Client: A methionine sits in a loop beside the helices of this site on the MmcQ/YjbR family DNA-binding protein from Anaerovibrio, and my minibinder lies against it.

The target: MTKKQAIEYIRSTYGVEEDYPWDDSDAFVFRHRVSKKWFCLFMDISASYLGIDDDHIITVINMKAPVSMREDLLREDGIYPAYHMSKQHWISLDLRKANKKMLEVLIDMSFKATAMKKDL

The starting binder: SMTKAEKEFKEKMIEVILKEVRERLEAAAAAAGESASSSSSSIEEILEELEKILRGMSYRELLRILAALP

Co-folded model of the target and the binder:
Amino acid sequence: MTKKQAIEYIRSTYGVEEDYPWDDSDAFVFRHRVSKKWFCLFMDISASYLGIDDDHIITVINMKAPVSMREDLLREDGIYPAYHMSKQHWISLDLRKANKKMLEVLIDMSFKATAMKKDL
Amino acid sequence: SMTKAEKEFKEKMIEVILKEVRERLEAAAAAAGESASSSSSSIEEILEELEKILRGMSYRELLRILAALP
Repeated sequence: MTKKQAIEYIRSTYGVEEDYPWDDSDAFVFRHRVSKKWFCLFMDISASYLGIDDDHIITVINMKAPVSMREDLLREDGIYPAYHMSKQHWISLDLRKANKKMLEVLIDMSFKATAMKKDL
Repeated sequence: SMTKAEKEFKEKMIEVILKEVRERLEAAAAAAGESASSSSSSIEEILEELEKILRGMSYRELLRILAALP
């Protein structure tokens, strides 16, 4: 799945646009409209940062996962303990390994896990 | 027993799987020259039975099905 396809899915489904929290980085987030909490973070990183024996630059999406589900999700190919975020609460999805349906369910999971009552 | 988050994730996976299967069944009916009204009742029967099957699965089994979707 491409980065552009993932961005367009999130924009159309959640009615939000990405923003760039750091002036000197291409990394960007999507936020809840009301609370402004992040529900995902897009980064271009070396695959080696996930523990992959590979130095290519890849796109990852960081998403919040409930602790009780984290171990099950990490068994899936392309899902790793998060880079940059708390590894206890966040996962990184390698976008090269994502099918569209997997992305849809993971984004929904992260959206609900980060939502305040007012965001729902 | 499952947590609230696990139940919500399972429900979302079932929704996404049923939507994918519906789209494929509708495309197959259209390719066969069937009208939307003549094929819709048989599609609903298939999806009702599939939903029963999916609801009997663990979320781990559903996750593997979802990961295998094209």

Consultant: That is the target's Met69. It adjoins a hydrophobic patch of Leu73, Met102, Val105, Leu106 and Met109, bordered by charged residues and covered by the binder's first and third helices. The structures and binding effects I describe may be plausible, but all are computed, not measured.

Client: The first round is E6Q/L69E. Binder Glu6 hydrogen-bonds to target Ser68 and touches Met69; binder Leu69 meets Asn99 and Lys101.

Consultant: This is predicted to bind more tightly and becomes the current lead. Gln6 bonds to Ser68's backbone, and binder Thr3 also engages that serine. Glu69 keeps leucine's contacts while placing negative charge near Lys101. Either substitution could be responsible.

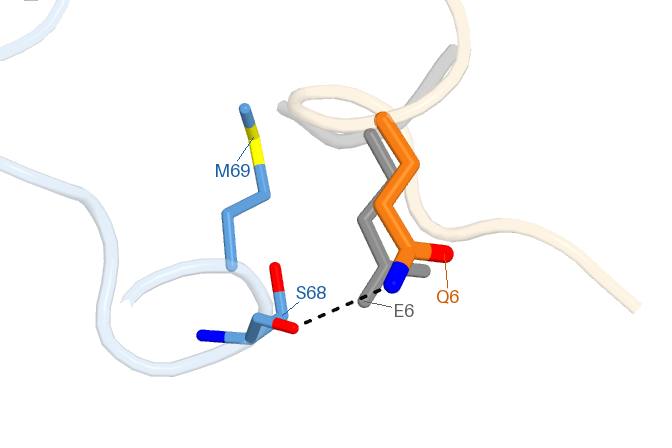
E6Q beside Ser68 and Met69, with the old side chain gray, the new one orange and target residues blue. In every panel, a dashed line is a polar contact in that particular model; only those that persist from model to model count as bonds in the text.

Client: What about F9W/Y59F? Binder Phe9 rests on Met69, Val105, Leu106 and Met109, and Tyr59 hydrogen-bonds to target Asp72.

Consultant: Expect a much weaker binder. Trp9 reaches Leu73 but loses Leu106, and Phe59 has no hydroxyl for Asp72. A poorer ring fit and the missing bond may both contribute.

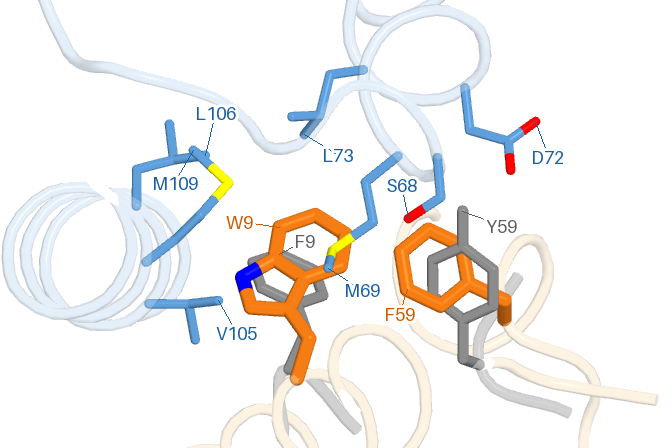
F9W/Y59F with target Met69, Asp72, Leu73 and Leu106.

Client: And V16Y/E20F? Binder Val16 touches Lys101 and Val105, while Glu20 forms a salt bridge with Lys101.

Consultant: The pair is predicted to bind far more weakly. Tyr16 trades Lys101 for Glu104, Phe20 cannot pair with a charge, and binder Glu69 loses its contacts. Bulky rings probably suit this charged border poorly.

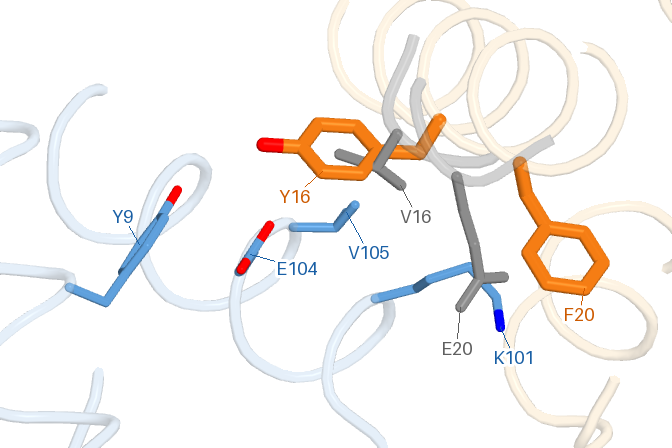
V16Y/E20F near target Lys101, Glu104 and Val105.

Client: A5N/K12G changes binder Ala5, against target Pro66, and Lys12, along Val105 and Asp108.

Consultant: That is expected to be a weaker binder. Asn5 still meets Pro66, but Gly12 only grazes Val105. Glycine removes packing surface and may loosen the helix.

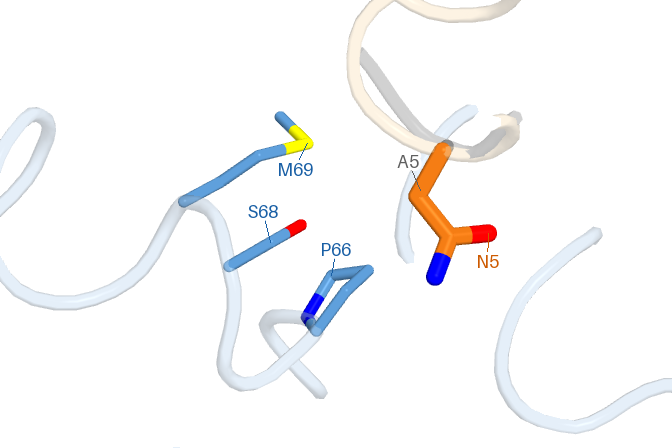
A5N with target Pro66, Ser68 and Met69.

Client: How does L63R/R64N fare? Binder Leu63 contacts Leu73, Glu76 and Met102, and Arg64 pairs with target Glu76.

Consultant: It is predicted to bind much more weakly. Arg63 forms salt bridges with Asp72 and Glu76 but leaves the hydrophobic residues, and Asn64 has no lasting partner. The new bridges apparently cannot repay what is lost.

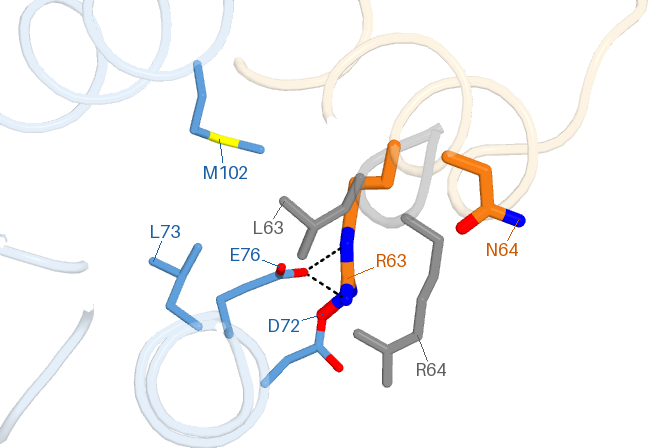
L63R/R64N with target Asp72, Leu73, Glu76 and Met102.

Client: L63F/L66I changes that same leucine, plus binder Leu66, which touches Lys101, Met102 and Val105 and bonds to Asn99 through its backbone.

Consultant: This is expected to be a stronger binder, so the current lead now carries E6Q/L63F/L66I/L69E. Phe63 keeps leucine's partners and adds Ile79 and Leu106, plausibly filling the hollow better. Ile66 gives up only Val105, and binder Glu69 forms a salt bridge with Lys101. The substitutions share the credit.

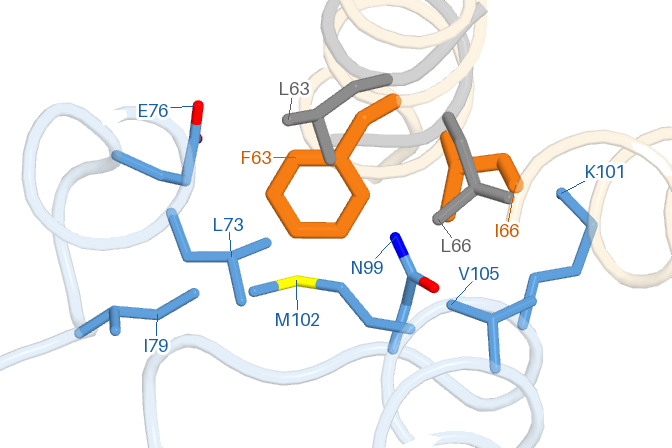
L63F/L66I among target Leu73, Ile79, Asn99 and Met102.

Client: Then E8K/I66P? Binder Glu8 lies against Lys112, and Ile66 contacts Asn99, Lys101 and Met102.

Consultant: The prediction is a far weaker binder. Lys8 hardly reaches Lys112, and the binder's Pro66 has no stable contact. Proline lacks a backbone amide hydrogen and probably distorts the helix end.

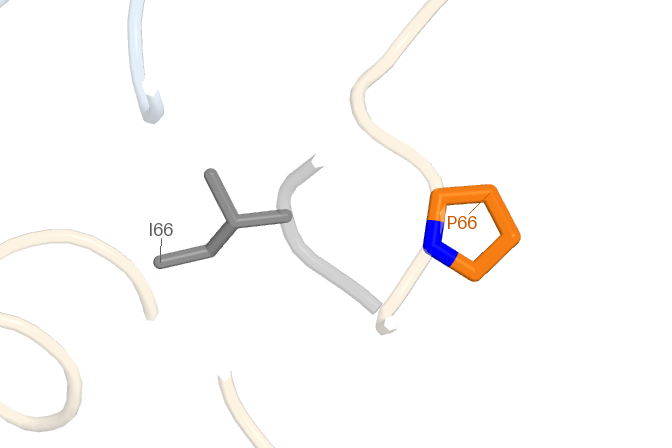
I66P, with the old binder laid onto the new pose and no target residue near enough to draw.

Client: What of A5F/K19Y? Binder Ala5 touches target Pro66; Lys19 pairs with Glu104 but sits near the like-charged Lys100.

Consultant: Predicted binding is about the same, so the current lead stays. Phe5 adds Ala113, while Tyr19 disengages, shedding both attraction and repulsion. Gains and losses may cancel, or these edge positions may matter little.

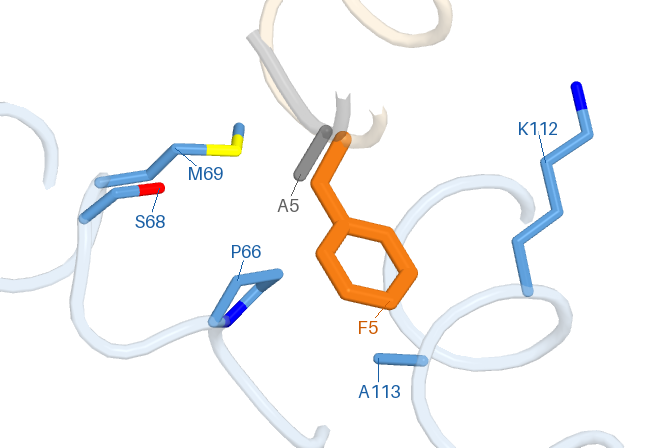
A5F near target Pro66 and Ala113.

Client: E8K/I66V again alters binder Glu8, by Lys112, and Ile66, by Asn99, Lys101 and Met102.

Consultant: It is expected to bind about as well as the current lead, which is retained. Val66 keeps isoleucine's contacts and adds Val105. Since Lys8 is present here too, the earlier large drop points to proline.

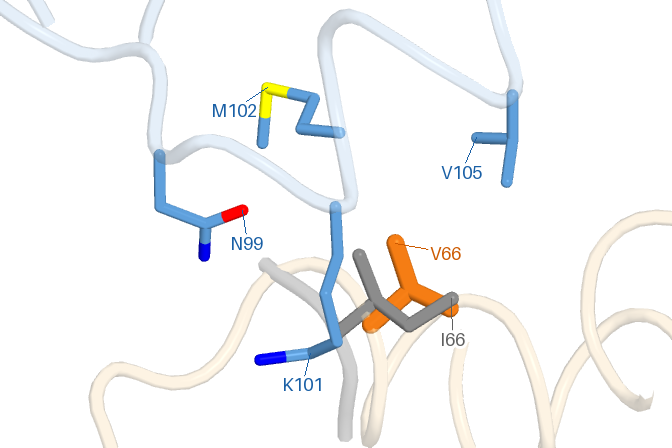
I66V with target Asn99, Lys101, Met102 and Val105.

Client: How about Q6E/F9L? Binder Gln6 bonds to Ser68's backbone, and Phe9 spans Met69, Leu73, Val105, Leu106 and Met109.

Consultant: This one is predicted to bind more weakly. Glu6 and binder Thr3 both lose Ser68, and Leu9 retains only Met69 and Val105. Leucine seems too small to span the patch, though the lost hydrogen bonds may matter too.

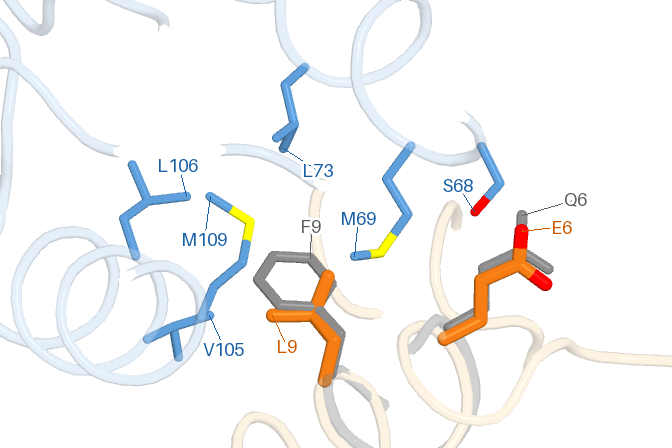
Q6E/F9L with target Ser68, Met69, Val105 and Leu106.

Client: R60Q/F63D replaces binder Arg60, salt-bridged to Asp72, and Phe63, nestled among Leu73, Glu76, Ile79, Met102 and Leu106.

Consultant: A much weaker binder is expected, and no reliable bound arrangement emerges, so new contacts are unknown. Aspartate would presumably be unwelcome in a hydrophobic hollow beside acidic residues, and glutamine cannot form a salt bridge.

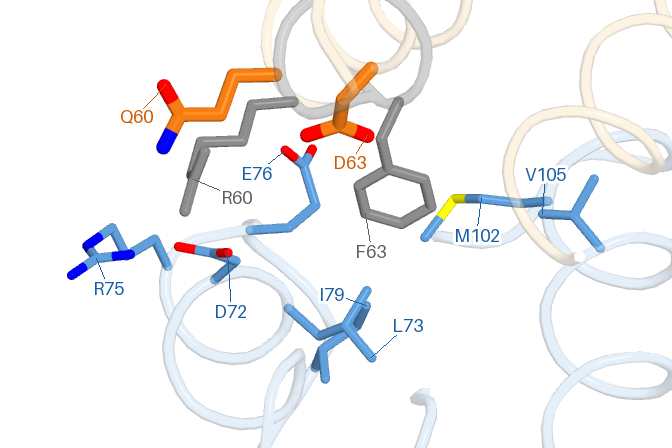
R60Q/F63D laid onto the earlier design's pose, near target Asp72, Leu73 and Glu76.

Client: And Y59E/R60F? Binder Tyr59 touches Met69 and hydrogen-bonds to Asp72, which Arg60 also holds.

Consultant: It is predicted to bind more weakly. Glu59 makes no lasting contact, while Phe60 lies against Asp72 and Arg75. The likely cost is that Asp72 loses its polar partners and gains an acidic neighbour.

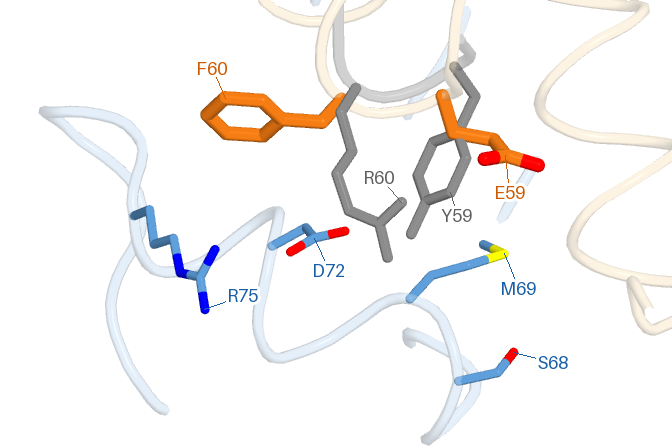
Y59E/R60F with target Met69, Asp72 and Arg75.

Client: K12R/Y59F changes binder Lys12, on Val105 and Asp108, and Tyr59, on Met69 and Asp72. What happens?

Consultant: The expectation is a weaker binder. Arg12 keeps lysine's contacts. Phe59 adds Leu73 but cannot hydrogen-bond to Asp72, and binder Arg60's salt bridge disappears too. That suggests the hydroxyl matters, although it is never changed alone.

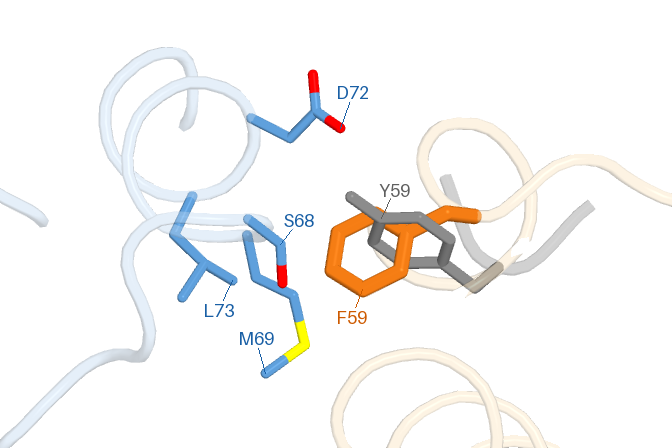
Y59F near target Met69, Asp72 and Leu73.

Client: What about F9L/E69D? Binder Phe9 covers the hydrophobic patch, and Glu69 engages Asn99 and Lys101.

Consultant: The variant is predicted to bind more weakly. Asp69 preserves both interactions, but Leu9 again reaches only Met69 and Val105, and binder Phe63 loses Ile79 and Leu106. The smaller residue at 9 is the likelier cause.

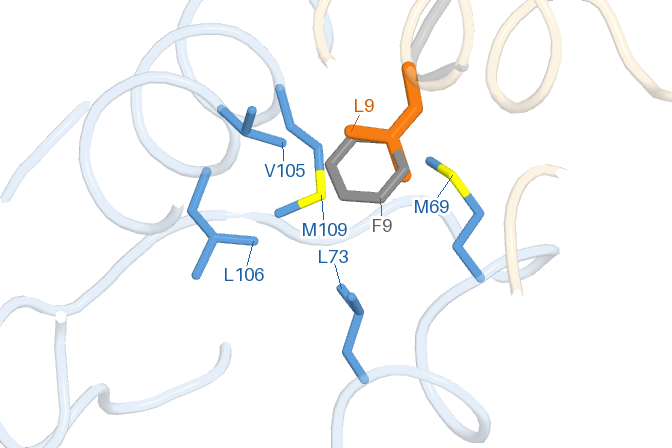
F9L with target Met69, Leu73, Val105, Leu106 and Met109.

Client: Q6H/A67G alters binder Gln6, at Ser68 and Met69, and Ala67, against Glu76.

Consultant: It is expected to be a weaker binder. His6 still touches both partners but lacks the hydrogen bond, binder Thr3 leaves Ser68, and Gly67 merely brushes the target. A looser hold on the loop or a floppier helix could explain it.

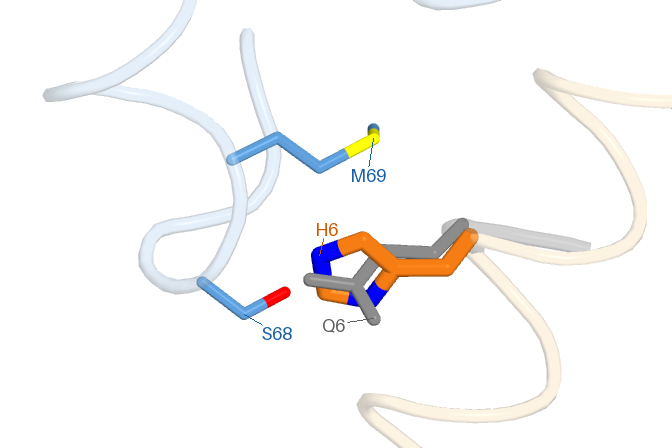
Q6H beside target Ser68 and Met69.

Client: And E8F/F63L? Binder Glu8 touches Lys112, and Phe63 reaches into the hollow as far as Ile79 and Leu106.

Consultant: This is predicted to bind more weakly. Phe8 finds no stable partner, and Leu63 picks up Asp72 but falls short of Ile79 and Leu106. Because position 8 appears to tolerate lysine, I suspect the lost ring at 63.

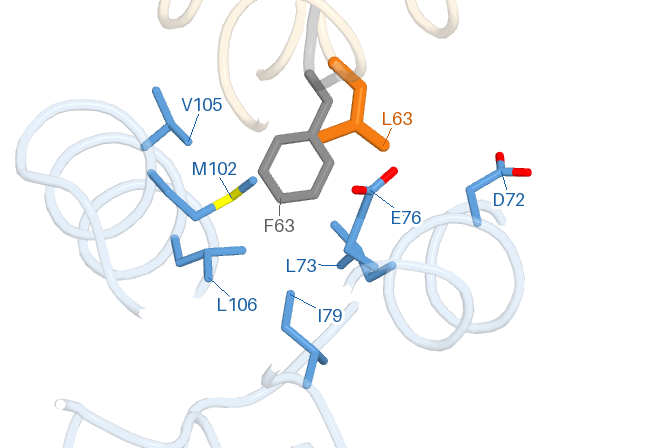
F63L among target Leu73, Ile79, Met102 and Leu106.

Client: How does F9Y/E69K do? Binder Phe9 sits on the patch, and Glu69 bonds to Asn99 and pairs with Lys101.

Consultant: It is expected to be a far weaker binder. Tyr9 loses Leu73 and Leu106, perhaps because its hydroxyl suits that greasy surface poorly. Lys69 abandons Asn99 and Lys101 for the backbone of target Lys97, consistent with charge repulsion.

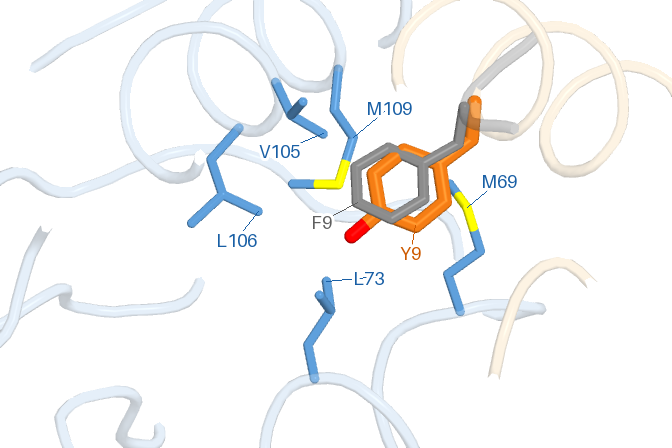
F9Y with target Met69, Leu73, Val105, Leu106 and Met109.

Client: Which design is best overall?

Consultant: The current lead, E6Q/L63F/L66I/L69E, which is predicted to bind more tightly than the start, with a confidently modelled interface.

Its sequence: SMTKAQKEFKEKMIEVILKEVRERLEAAAAAAGESASSSSSSIEEILEELEKILRGMSYRELFRIIAAEP

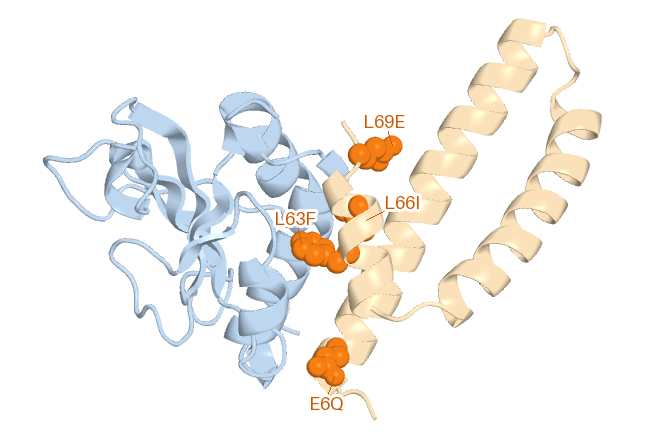
The final complex, with the target pale blue, the binder pale orange and side chains that differ from the start as orange spheres.

Client: So what does this target want from a binder?

Consultant: Substitutions come in pairs, so individual preferences are inferences. The predictions favor phenylalanines at binder positions 9 and 63, covering the hydrophobic patch and meeting at target Leu106. Aliphatic residues support them: Met13 and Val16 against Val105, and isoleucine or valine at 66, whose backbone bonds to Asn99.

Around that core, they favor Gln6 and Thr3 for the Ser68 loop, Tyr59 and Arg60 for Asp72, and acidic residues at 20 and 69 for Lys101. Binder positions 5, 8 and 19 look more forgiving.

They argue against leucine, tyrosine or tryptophan at 9, charge at 63, losing the hydroxyl at 59, bulky rings at 16 and 20 together, lysine at 69, and proline or glycine where the binder's helices meet the target.